The binder covers a broad surface of CcmA, the ATP-binding export protein of cytochrome c biogenesis, here from Stappiaceae. This surface comprises exposed β-strand edges, the hydrophobic side chains between them, and neighboring loops and helices. The 75-residue minibinder pairs two strands with those edges and sets a helix to either side. All structures, and all verdicts on whether binding rises, falls or holds, come from computation rather than measurement.

Target sequence: MFAGLGFELEAGRALVITGANGVGKSTLLRTLAGLVPVSEGKLTLEGGASERSLAEHAHYFGHESAVKRALSVLENLEFWRSFMAPARPEGFDGEVLQPLEILDRLGIVHTADLPAAYLSAGQTRRLALARLFVTPRPIWLMDEPTSALDKASEAQLLGFMNAHLAAGGQIITATHSELALHPADALHLAAPELGQEQDDETADEGEGA

Starting binder, the initial baseline: MHWVDYLDDFEIYLLARRVFGVQFINQESKKSDKGIKIKLEISKKSLKEAGEKYDKALKILKEYKKLLKEYFENQ

Predicted complex (target, then binder):
């Protein structure tokens, strides 16, 4: 008998992972993204491409932007596009977008030929989001995607996320705050009860996992 | 400009894992015409261990990146 955590997620739905910093939210996302091995666990993927892992159906948006500062904005997109084979399983109507169309949606098309090092912090954040669109993939794995965004930028990102769900995609996201994602399921990661005292002493705000 | 300088530590970690063929998680795949569905079961212990292994591996790769840059700069 396997005593742990688990979930089921159907097409067109989001899973919102909550819990204190350091409880394992980022590690769970990295596990799903194929970034860390796990000794005990089982993943079932229904309706995916034969012989492709869940990670090969996903875009991962983590804490690190992966933006190449010496490459142009457009070169960054082409670099990511070269690694990310599209996946369009039954029921997922993901758009195929050209790089300039992606940049236009993100409001940074005018930066296409600039080295990424020249971008403002906000423009760099938008370039990092462009990775979600370089090829259609049904699963978005997102670690604190709205942190450090102003209200307008957060609303725009949530709009993209809800459009992805409406297209039959899925989102698995870690967050400390309520997100206006619909439809969504919740998964709360709790600290072990036996270690409760120790966890209380180390609580802090703003430290990412 | 070297290829190592274009890749951050995370990307180097991903490439190394791909080259060495490390098993990620036991995955069962099933056909469906009703759209994609994900089911996961994972122990909290395994999740914690995975996080610790990731942190350690990333630290090692950062040191390797430094050593490779020093080697090429001395050639």
């Amino acid at each position: 008998m396997f005593a742990g955590l688990g979930f089921e997620l159907e097409a067109g739905r989001a899973l919102v992972i909550t819990g204190a910093n350091g409880v394992g939210k980022s590690t769970l996302l990295r596990t799903l993204a194929g970034l860390v091995p796990v000794s005990e666990g089982k993943l079932t993927l229904e309706g995916g491409a034969s012989e492709r892992s869940l990670a090969e159906h996903a875009h991962y948006f983590g804490h690190e932007s992966a933006v190449k500062r010496a490459l142009s904005v457009l070169e960054n997109l082409e670099f990511w596009r070269s690694f990310m084979a599209p996946a369009r399983p039954e029921g997922f109507d993901g758009e195929v977008l050209q790089p300039l169309e992606i940049l236009d949606r993100l409001g940074i098309v005018h930066t296409a030929d600039l080295p990424a090092a020249y971008l403002s912090a906000g423009q760099t954040r938008r370039l990092a989001l462009a990775r979600l669109f370089v090829t259609p993939r049904p699963i978005w794995l997102m670690d604190e995607p709205t942190s450090a965004l102003d209200k307008a930028s957060e609303a725009q990102l949530l709009g993209f996320m809800n459009a992805h769900l409406a297209a039959g995609g899925q989102i698995i996201t870690a967050t400390h705050s309520e997100l206006a994602l619909h439809p969504a399921d919740a998964l709360h990661l709790a600290a072990p009860e036996l270690g409760q005292e120790q966890d209380d002493e180390t609580a802090d705000e703003g430290e990412g996992a | 400009m070297h290829w190592v300088d274009y890749l951050d530590d995370f990307e180097i970690y991903l490439l190394a894992r791909r080259v060495f063929g490390v098993q990620f998680i036991n995955q069962e795949s099933k056909k469906s015409d009703k759209g994609i569905k994900i089911k996961l079961e994972i122990s909290k212990k395994s999740l914690k261990e995975a996080g610790e292994k990731y942190d350690k591996a990333l630290k090692i790769l950062k040191e390797y990146k430094k050593l490779l840059k020093e080697y090429f700069e001395n050639q």

Round 1 combines p.Lys37Glu, p.Ile38Met, p.Leu40Glu and p.Ser43Gln, and predicted binding is greatly reduced. The variant cannot be placed reliably on the target. In the baseline, second-strand Lys37 forms a salt bridge with target Glu8, while Ile38 and Leu40 rest against target Phe7. Glutamates facing an acidic patch and a hydrophobic one are plausible liabilities, although their effects are not separated. The baseline is kept.

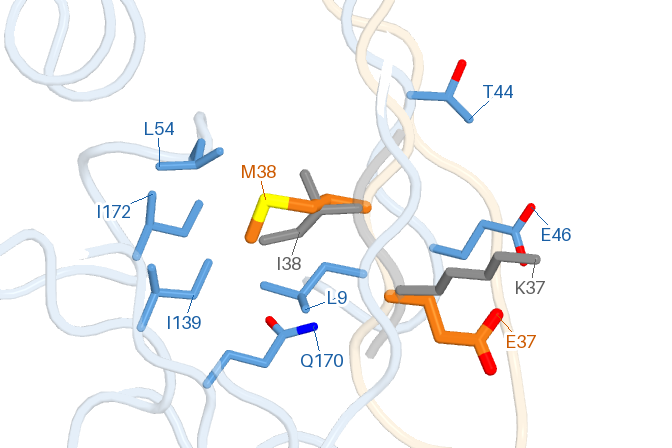
Binder p.Ile38Met and p.Lys37Glu with target Leu9, Glu46, Leu54 and Ile139; in the close-ups, old side chains are gray, new ones orange and target residues blue. Each close-up shows one of several predicted models, with close polar atoms joined by dashes; the text goes by what most predictions agree on, which may be fewer bonds.

Round 2 introduces p.Tyr6Leu, which leaves predicted binding essentially unchanged. In the binder's N-terminal loop, Tyr6 lies against target Leu71 and hydrogen-bonds through its backbone to target Lys68. Leucine only grazes that lysine, so these contacts appear dispensable here. The replacement is not adopted.

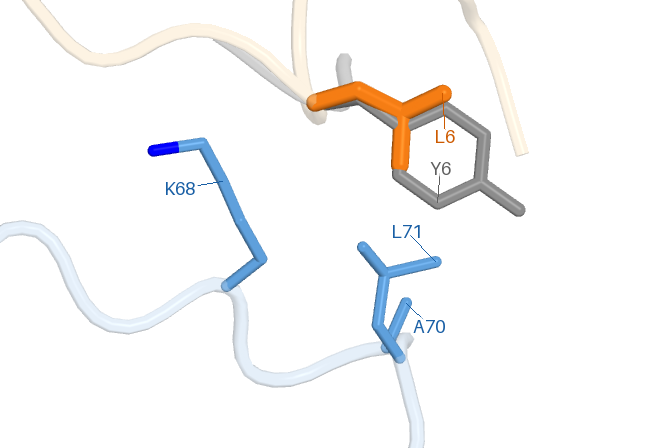
Binder p.Tyr6Leu beside target Lys68, Ala70 and Leu71.

In round 3, with p.Leu7Val, p.Phe24Met, p.Lys30Asp and p.Ser43Thr, predicted affinity decreases. Methionine at binder loop position 24 loses the phenylalanine's contact with target Gly34 and backbone bond to target Val38. On the first strand, Asp30 keeps a backbone bond to target Gly47 but gives up the lysine's bond to target Leu45 and packing against target Thr44 and Glu46. A short acidic side chain probably suits this acidic neighborhood poorly, but the other replacements may contribute. The set is discarded.

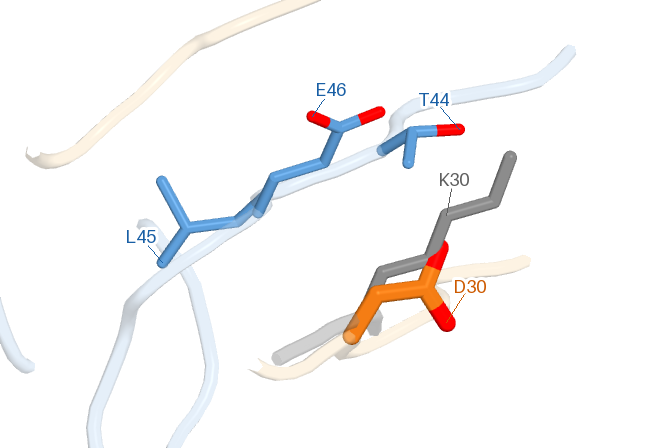
Binder p.Lys30Asp with target Thr44, Leu45 and Glu46.

Round 4 brings p.Arg17Gln, p.Ile36Gly, p.Glu41Lys and p.Ser46Ala, and predicted affinity stays about level. The binder shifts on the target. Glycine forfeits the packing of binder Ile36 against target Leu45, His57 and Pro138, while binder Lys41 forms a salt bridge with target Glu46 and binder Trp3 and Leu7 reach target Phe79. Gains may offset losses in this altered pose, and the baseline stands.

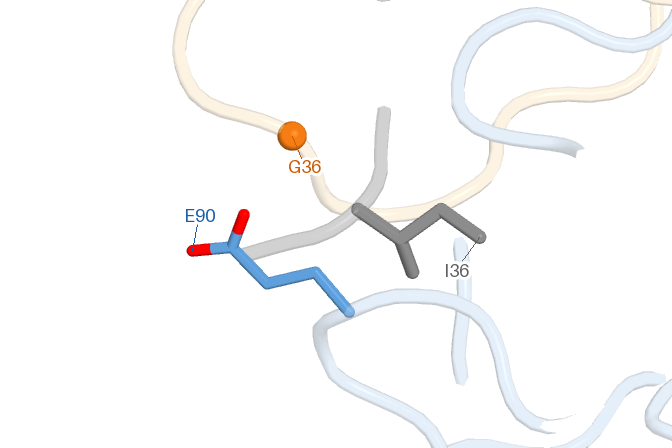
Binder p.Ile36Gly near target Glu90, with the old binder superposed on the new pose.

Round 5 tests p.Lys44Arg, which is computed to be neutral. Lys44, in the binder's second helix, only brushes the target. Arginine settles against target Leu5, but this peripheral contact apparently adds little and is not carried forward.

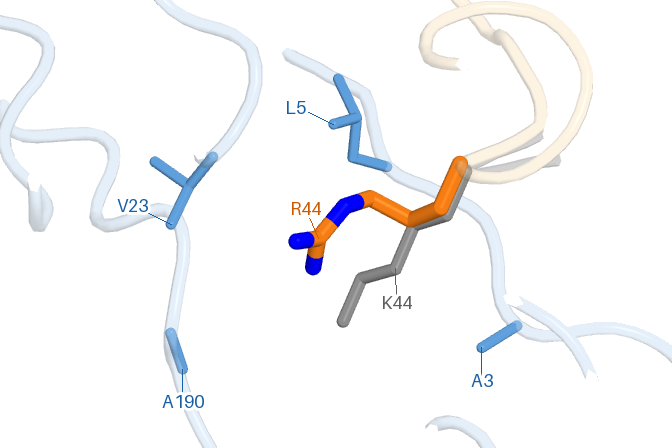
Binder p.Lys44Arg with target Ala3, Leu5, Val23 and Ala190.

With p.Ser29Met in round 6, predicted binding is unchanged. The first-strand serine scarcely meets target Leu45, and methionine extends toward target Glu51, Arg52 and Ser53 without packing firmly. Binder Gln27 also loses its hydrogen bond to the backbone of target Arg52. Serine stays.

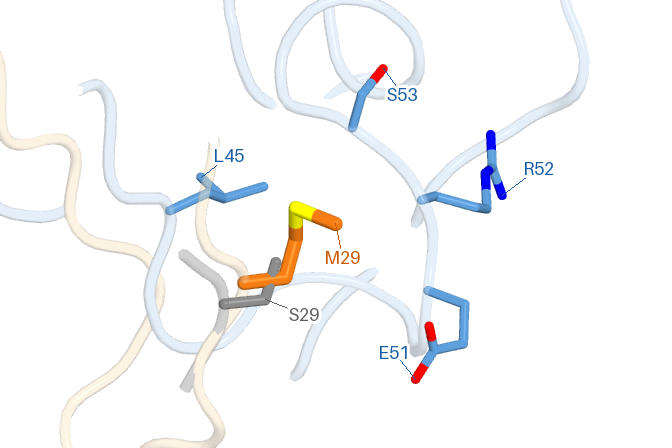
Binder p.Ser29Met near target Leu45, Glu51, Arg52 and Ser53.

Round 7 makes p.Lys30Arg, and the variant is a comparable predicted binder. Arginine preserves the lysine's packing and backbone bonds and adds a salt bridge to target Glu46. It also approaches the positive charge of target Lys42, which may cancel the benefit. The baseline retains lysine.

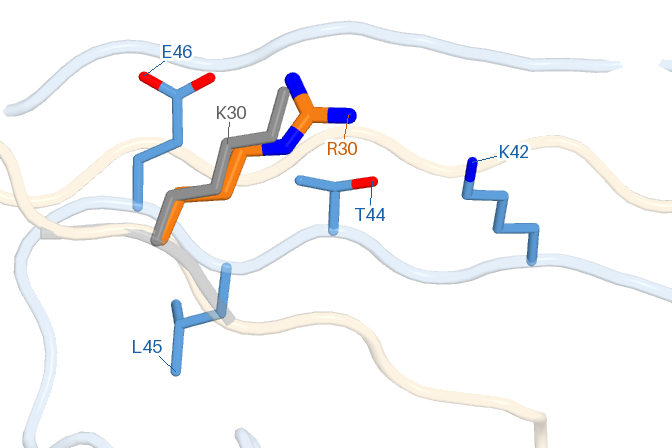
Binder p.Lys30Arg with target Lys42, Thr44, Leu45 and Glu46.

In round 8, p.Phe10His is introduced, and predicted binding is greatly improved. Phe10, in the binder's first helix, makes only glancing contact with target Leu35, whereas histidine packs against target Ala33 and Tyr60. Nearby, binder Leu7 gains target Phe79 and Phe83, binder Asp8 forms a salt bridge with target Arg131, and binder Glu11 now engages that arginine as well as target Lys68. Some contacts at binder positions 22, 24 and 27 are lost. The smaller, more polar ring seems to let the helix seat more closely, and this variant becomes the baseline.

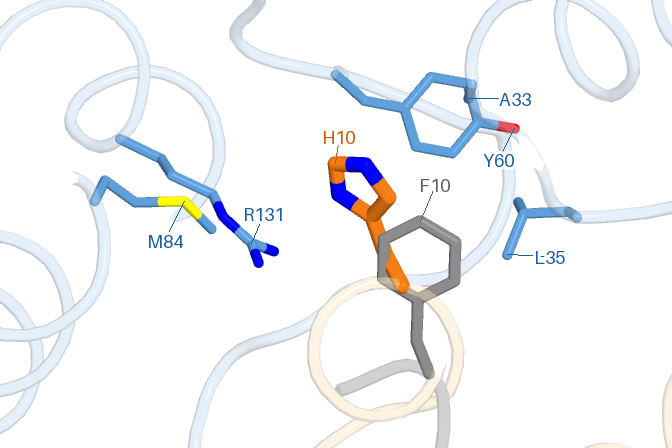
Binder p.Phe10His with target Ala33, Leu35, Tyr60 and Arg131, with the old binder superposed on the new pose.

Round 9 combines p.Glu11Leu, p.Arg17Asn, p.Lys37Arg and p.Glu41Gln, and predicted affinity decreases sharply. Leucine loses the salt bridges of binder Glu11 and its hydrogen bond to target Trp80, and binder Leu7 leaves the target phenylalanines. Binder Asn17 exchanges the arginine's contacts with target Ser53 and Glu56 for target Met84 and Arg137. Since binder Arg37 still pairs with target Glu8, disruption of the first helix's contacts is the likelier cause. The set is dropped.

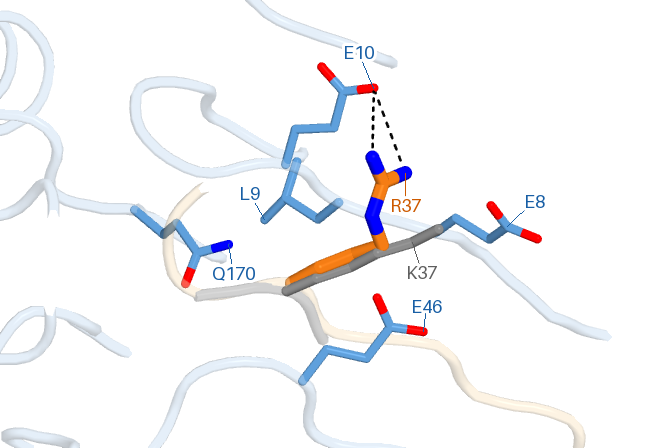
Binder p.Lys37Arg with target Glu8, Glu10 and Glu46.

Round 10 applies p.Leu7Phe, p.Asn26Asp, p.Lys37Ile and p.Ala50Leu, giving a poorer predicted binder. Binder positions 7 and 26 keep their partners. Isoleucine at 37 preserves the backbone bond to target Glu46 but cannot form a salt bridge with target Glu8, and binder Lys39 loses its own bridge to that residue. In the second helix, Leu50 meets target Thr27 where alanine met target Val36. Lost charge pairing and added bulk could both matter, and the baseline is kept.

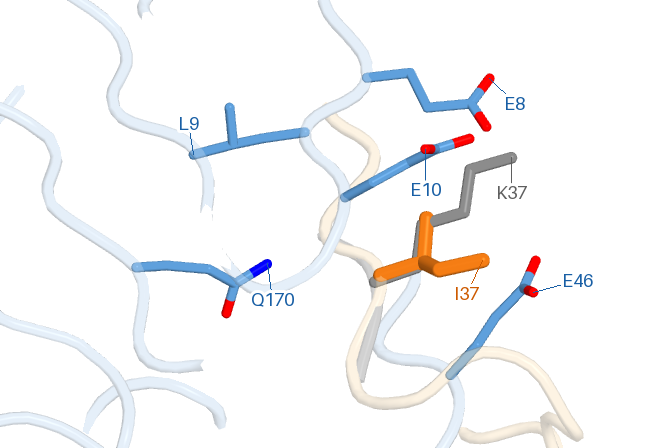
Binder p.Lys37Ile with target Glu8, Glu10 and Glu46.

Round 11 tests p.Lys44Ala, and predicted affinity holds steady. The lysine only skims target Gly4, and alanine has no lasting contact. Together with round 5, this suggests that binder position 44 contributes little. The baseline does not change.

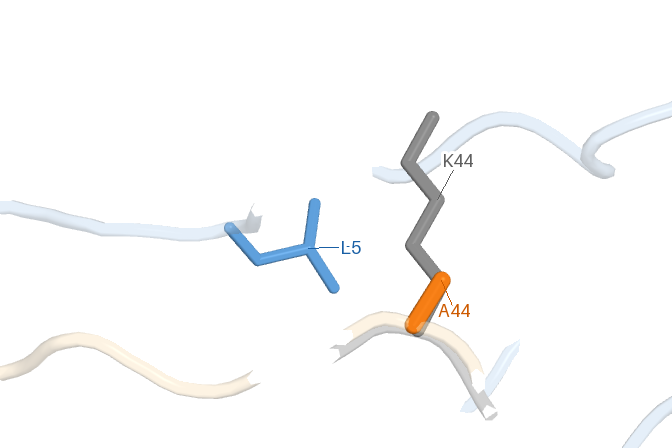
Binder p.Lys44Ala near target Leu5.

In round 12, the combination of p.Lys37Ala, p.Ile38Tyr, p.Lys39Gln and p.Gly51Arg is computed to be strongly unfavorable. No dependable pose emerges. Both binder lysines that pair with target Glu8 are removed, and tyrosine may be too large for the space that binder Ile38 fills among target Phe7, Leu54 and Ile139. Arginine also adds bulk where binder Gly51 lies near target Thr27. No single cause is established, and none of these replacements is kept.

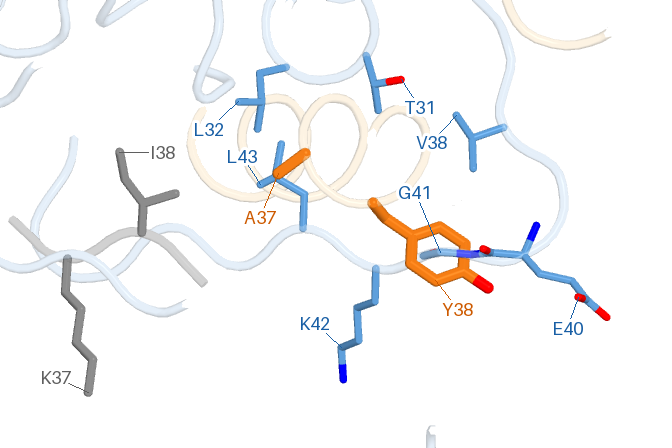
Binder p.Ile38Tyr and p.Lys37Ala with target Thr31, Leu32, Val38 and Leu43, with the variant superposed on the earlier pose.

Round 13 introduces p.Glu11His, p.Leu15Val, p.Phe24Glu and p.Lys45Gln, and predicted binding is markedly reduced. Like leucine before it, histidine at binder position 11 makes no stable contact, and the neighboring Leu7 and Asp8 lose their target partners. Glutamate at 24 gives up the phenylalanine's packing along target Leu35, Val36 and Pro37, a nonpolar stretch that presumably suits a charge poorly. The baseline stands.

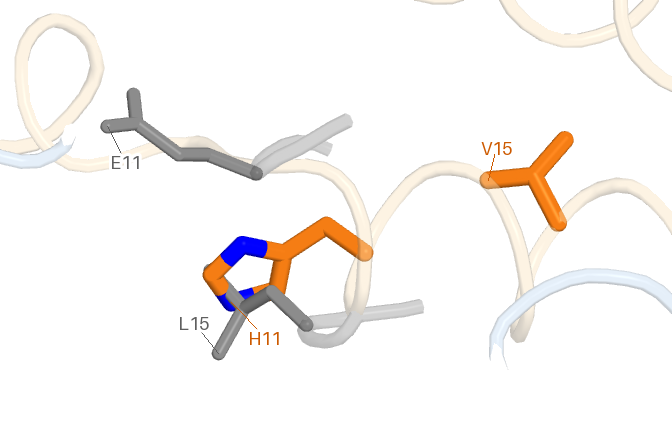
Binder p.Glu11His and p.Leu15Val, with the old binder superposed on the new pose and no target residue near enough to draw.

With p.Ala50Tyr alone, round 14 yields a much poorer predicted binder. Alanine sits against target Val36, whereas tyrosine, like leucine in round 10, contacts target Thr27 instead. Binder Leu47 loses that threonine and binder Leu40 loses target Leu28, suggesting that a large side chain pushes the second helix out of place. Alanine is retained.

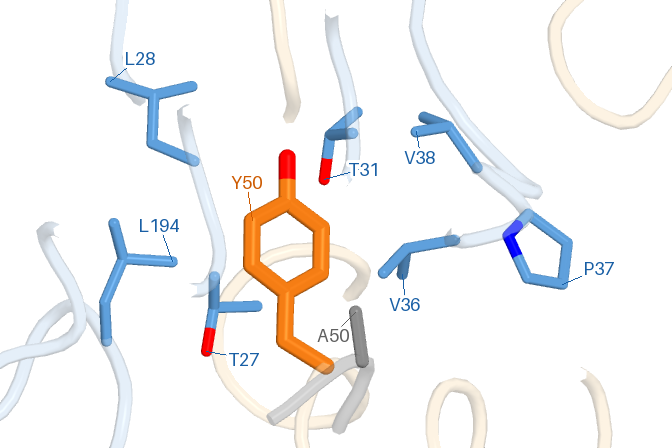
Binder p.Ala50Tyr with target Thr27, Leu28, Thr31 and Val36.

Round 15 combines p.Asp9Phe, p.Phe24Leu, p.Lys39Arg and p.Tyr54Phe, and predicted affinity decreases substantially. Binder Arg39 preserves the salt bridge to target Glu8, and binder Phe54 still meets target Arg30. Phenylalanine at 9 removes a negative charge near target Glu64 but finds no partner. Leucine at 24 no longer covers target Leu35 and Val36, and binder Leu14 loses target Ala55 and Glu56. These differences do not clearly account for so large a decline. The set is discarded.

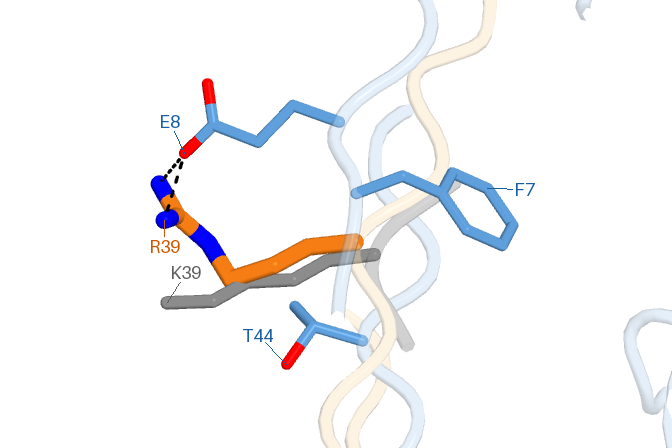
Binder p.Lys39Arg with target Phe7, Glu8 and Thr44.

Round 16 brings p.Asp9Leu, p.Gln27Glu, p.Ser29Ile and p.Lys44Ala, and predicted binding is improved. Binder Leu9 packs against target Glu64, where aspartate placed a like charge. Binder Ile29 rests on target Glu51, making firmer contact than serine, while binder Glu27 keeps the glutamine's partners. Binder Asp8 gains a salt bridge to target Lys68, although binder Arg17 loses its bridge to target Glu56. Because p.Lys44Ala was neutral alone, the benefit probably involves the other three, whose shares are unresolved. All four are carried forward.

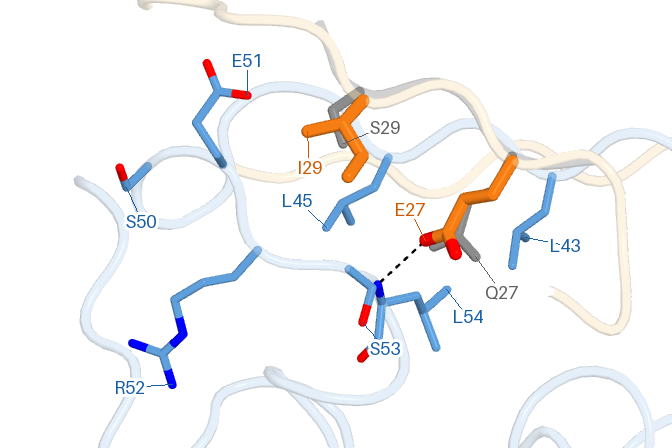
Binder p.Gln27Glu and p.Ser29Ile with target Leu43, Glu51, Ser53 and Leu54.

This variant is the best overall and a far better predicted binder than the starting design. It carries p.Asp9Leu, p.Phe10His, p.Gln27Glu, p.Ser29Ile and p.Lys44Ala, and its interface is modelled with confidence.

Final binder: MHWVDYLDLHEIYLLARRVFGVQFINEEIKKSDKGIKIKLEISAKSLKEAGEKYDKALKILKEYKKLLKEYFENQ

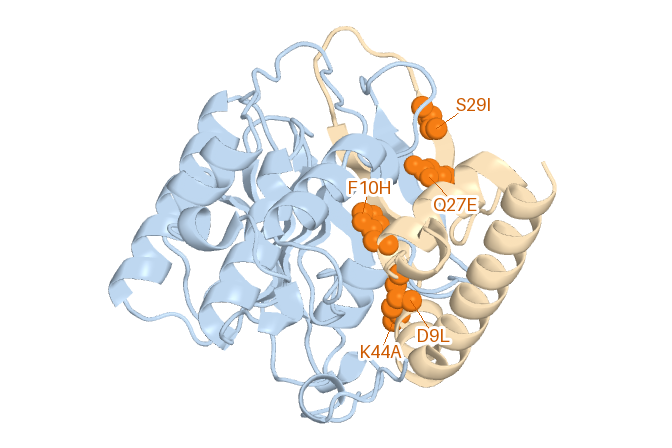
The final complex, with the target pale blue, the binder pale orange and side chains that differ from the start as orange spheres.

The predictions favor a binder that pairs its backbone with both target strand edges, around Leu5 to Leu9 and Lys42 to Glu46. Along these strands, they favor aliphatic side chains at binder positions 38, 40 and 42, facing target Leu5, Phe7 and Leu54, and basic ones at 30, 37 and 39, near target Glu8 and Glu46. Phenylalanine at binder position 24 suits the target's nonpolar Leu35 to Pro37 stretch.

In and just before the first helix, the preferred binder has histidine at 10 against target Ala33 and Tyr60, acidic residues at 8 and 11 for target Lys68 and Arg131, and leucine at 7 against target Phe79 and Phe83. Leucine at 9 and isoleucine at 29 accompany a further predicted gain. Binder position 50 favors a small side chain beside target Val36, whereas position 44 tolerates varied ones.

The predictions argue against bulk at binder position 50, removal of the charge at 11 or 37, acidic residues at 24, 30 or 40, and a large ring at 38. The evidence from single replacements is strongest for positions 10 and 50; most other preferences are inferred from contacts and combined replacements.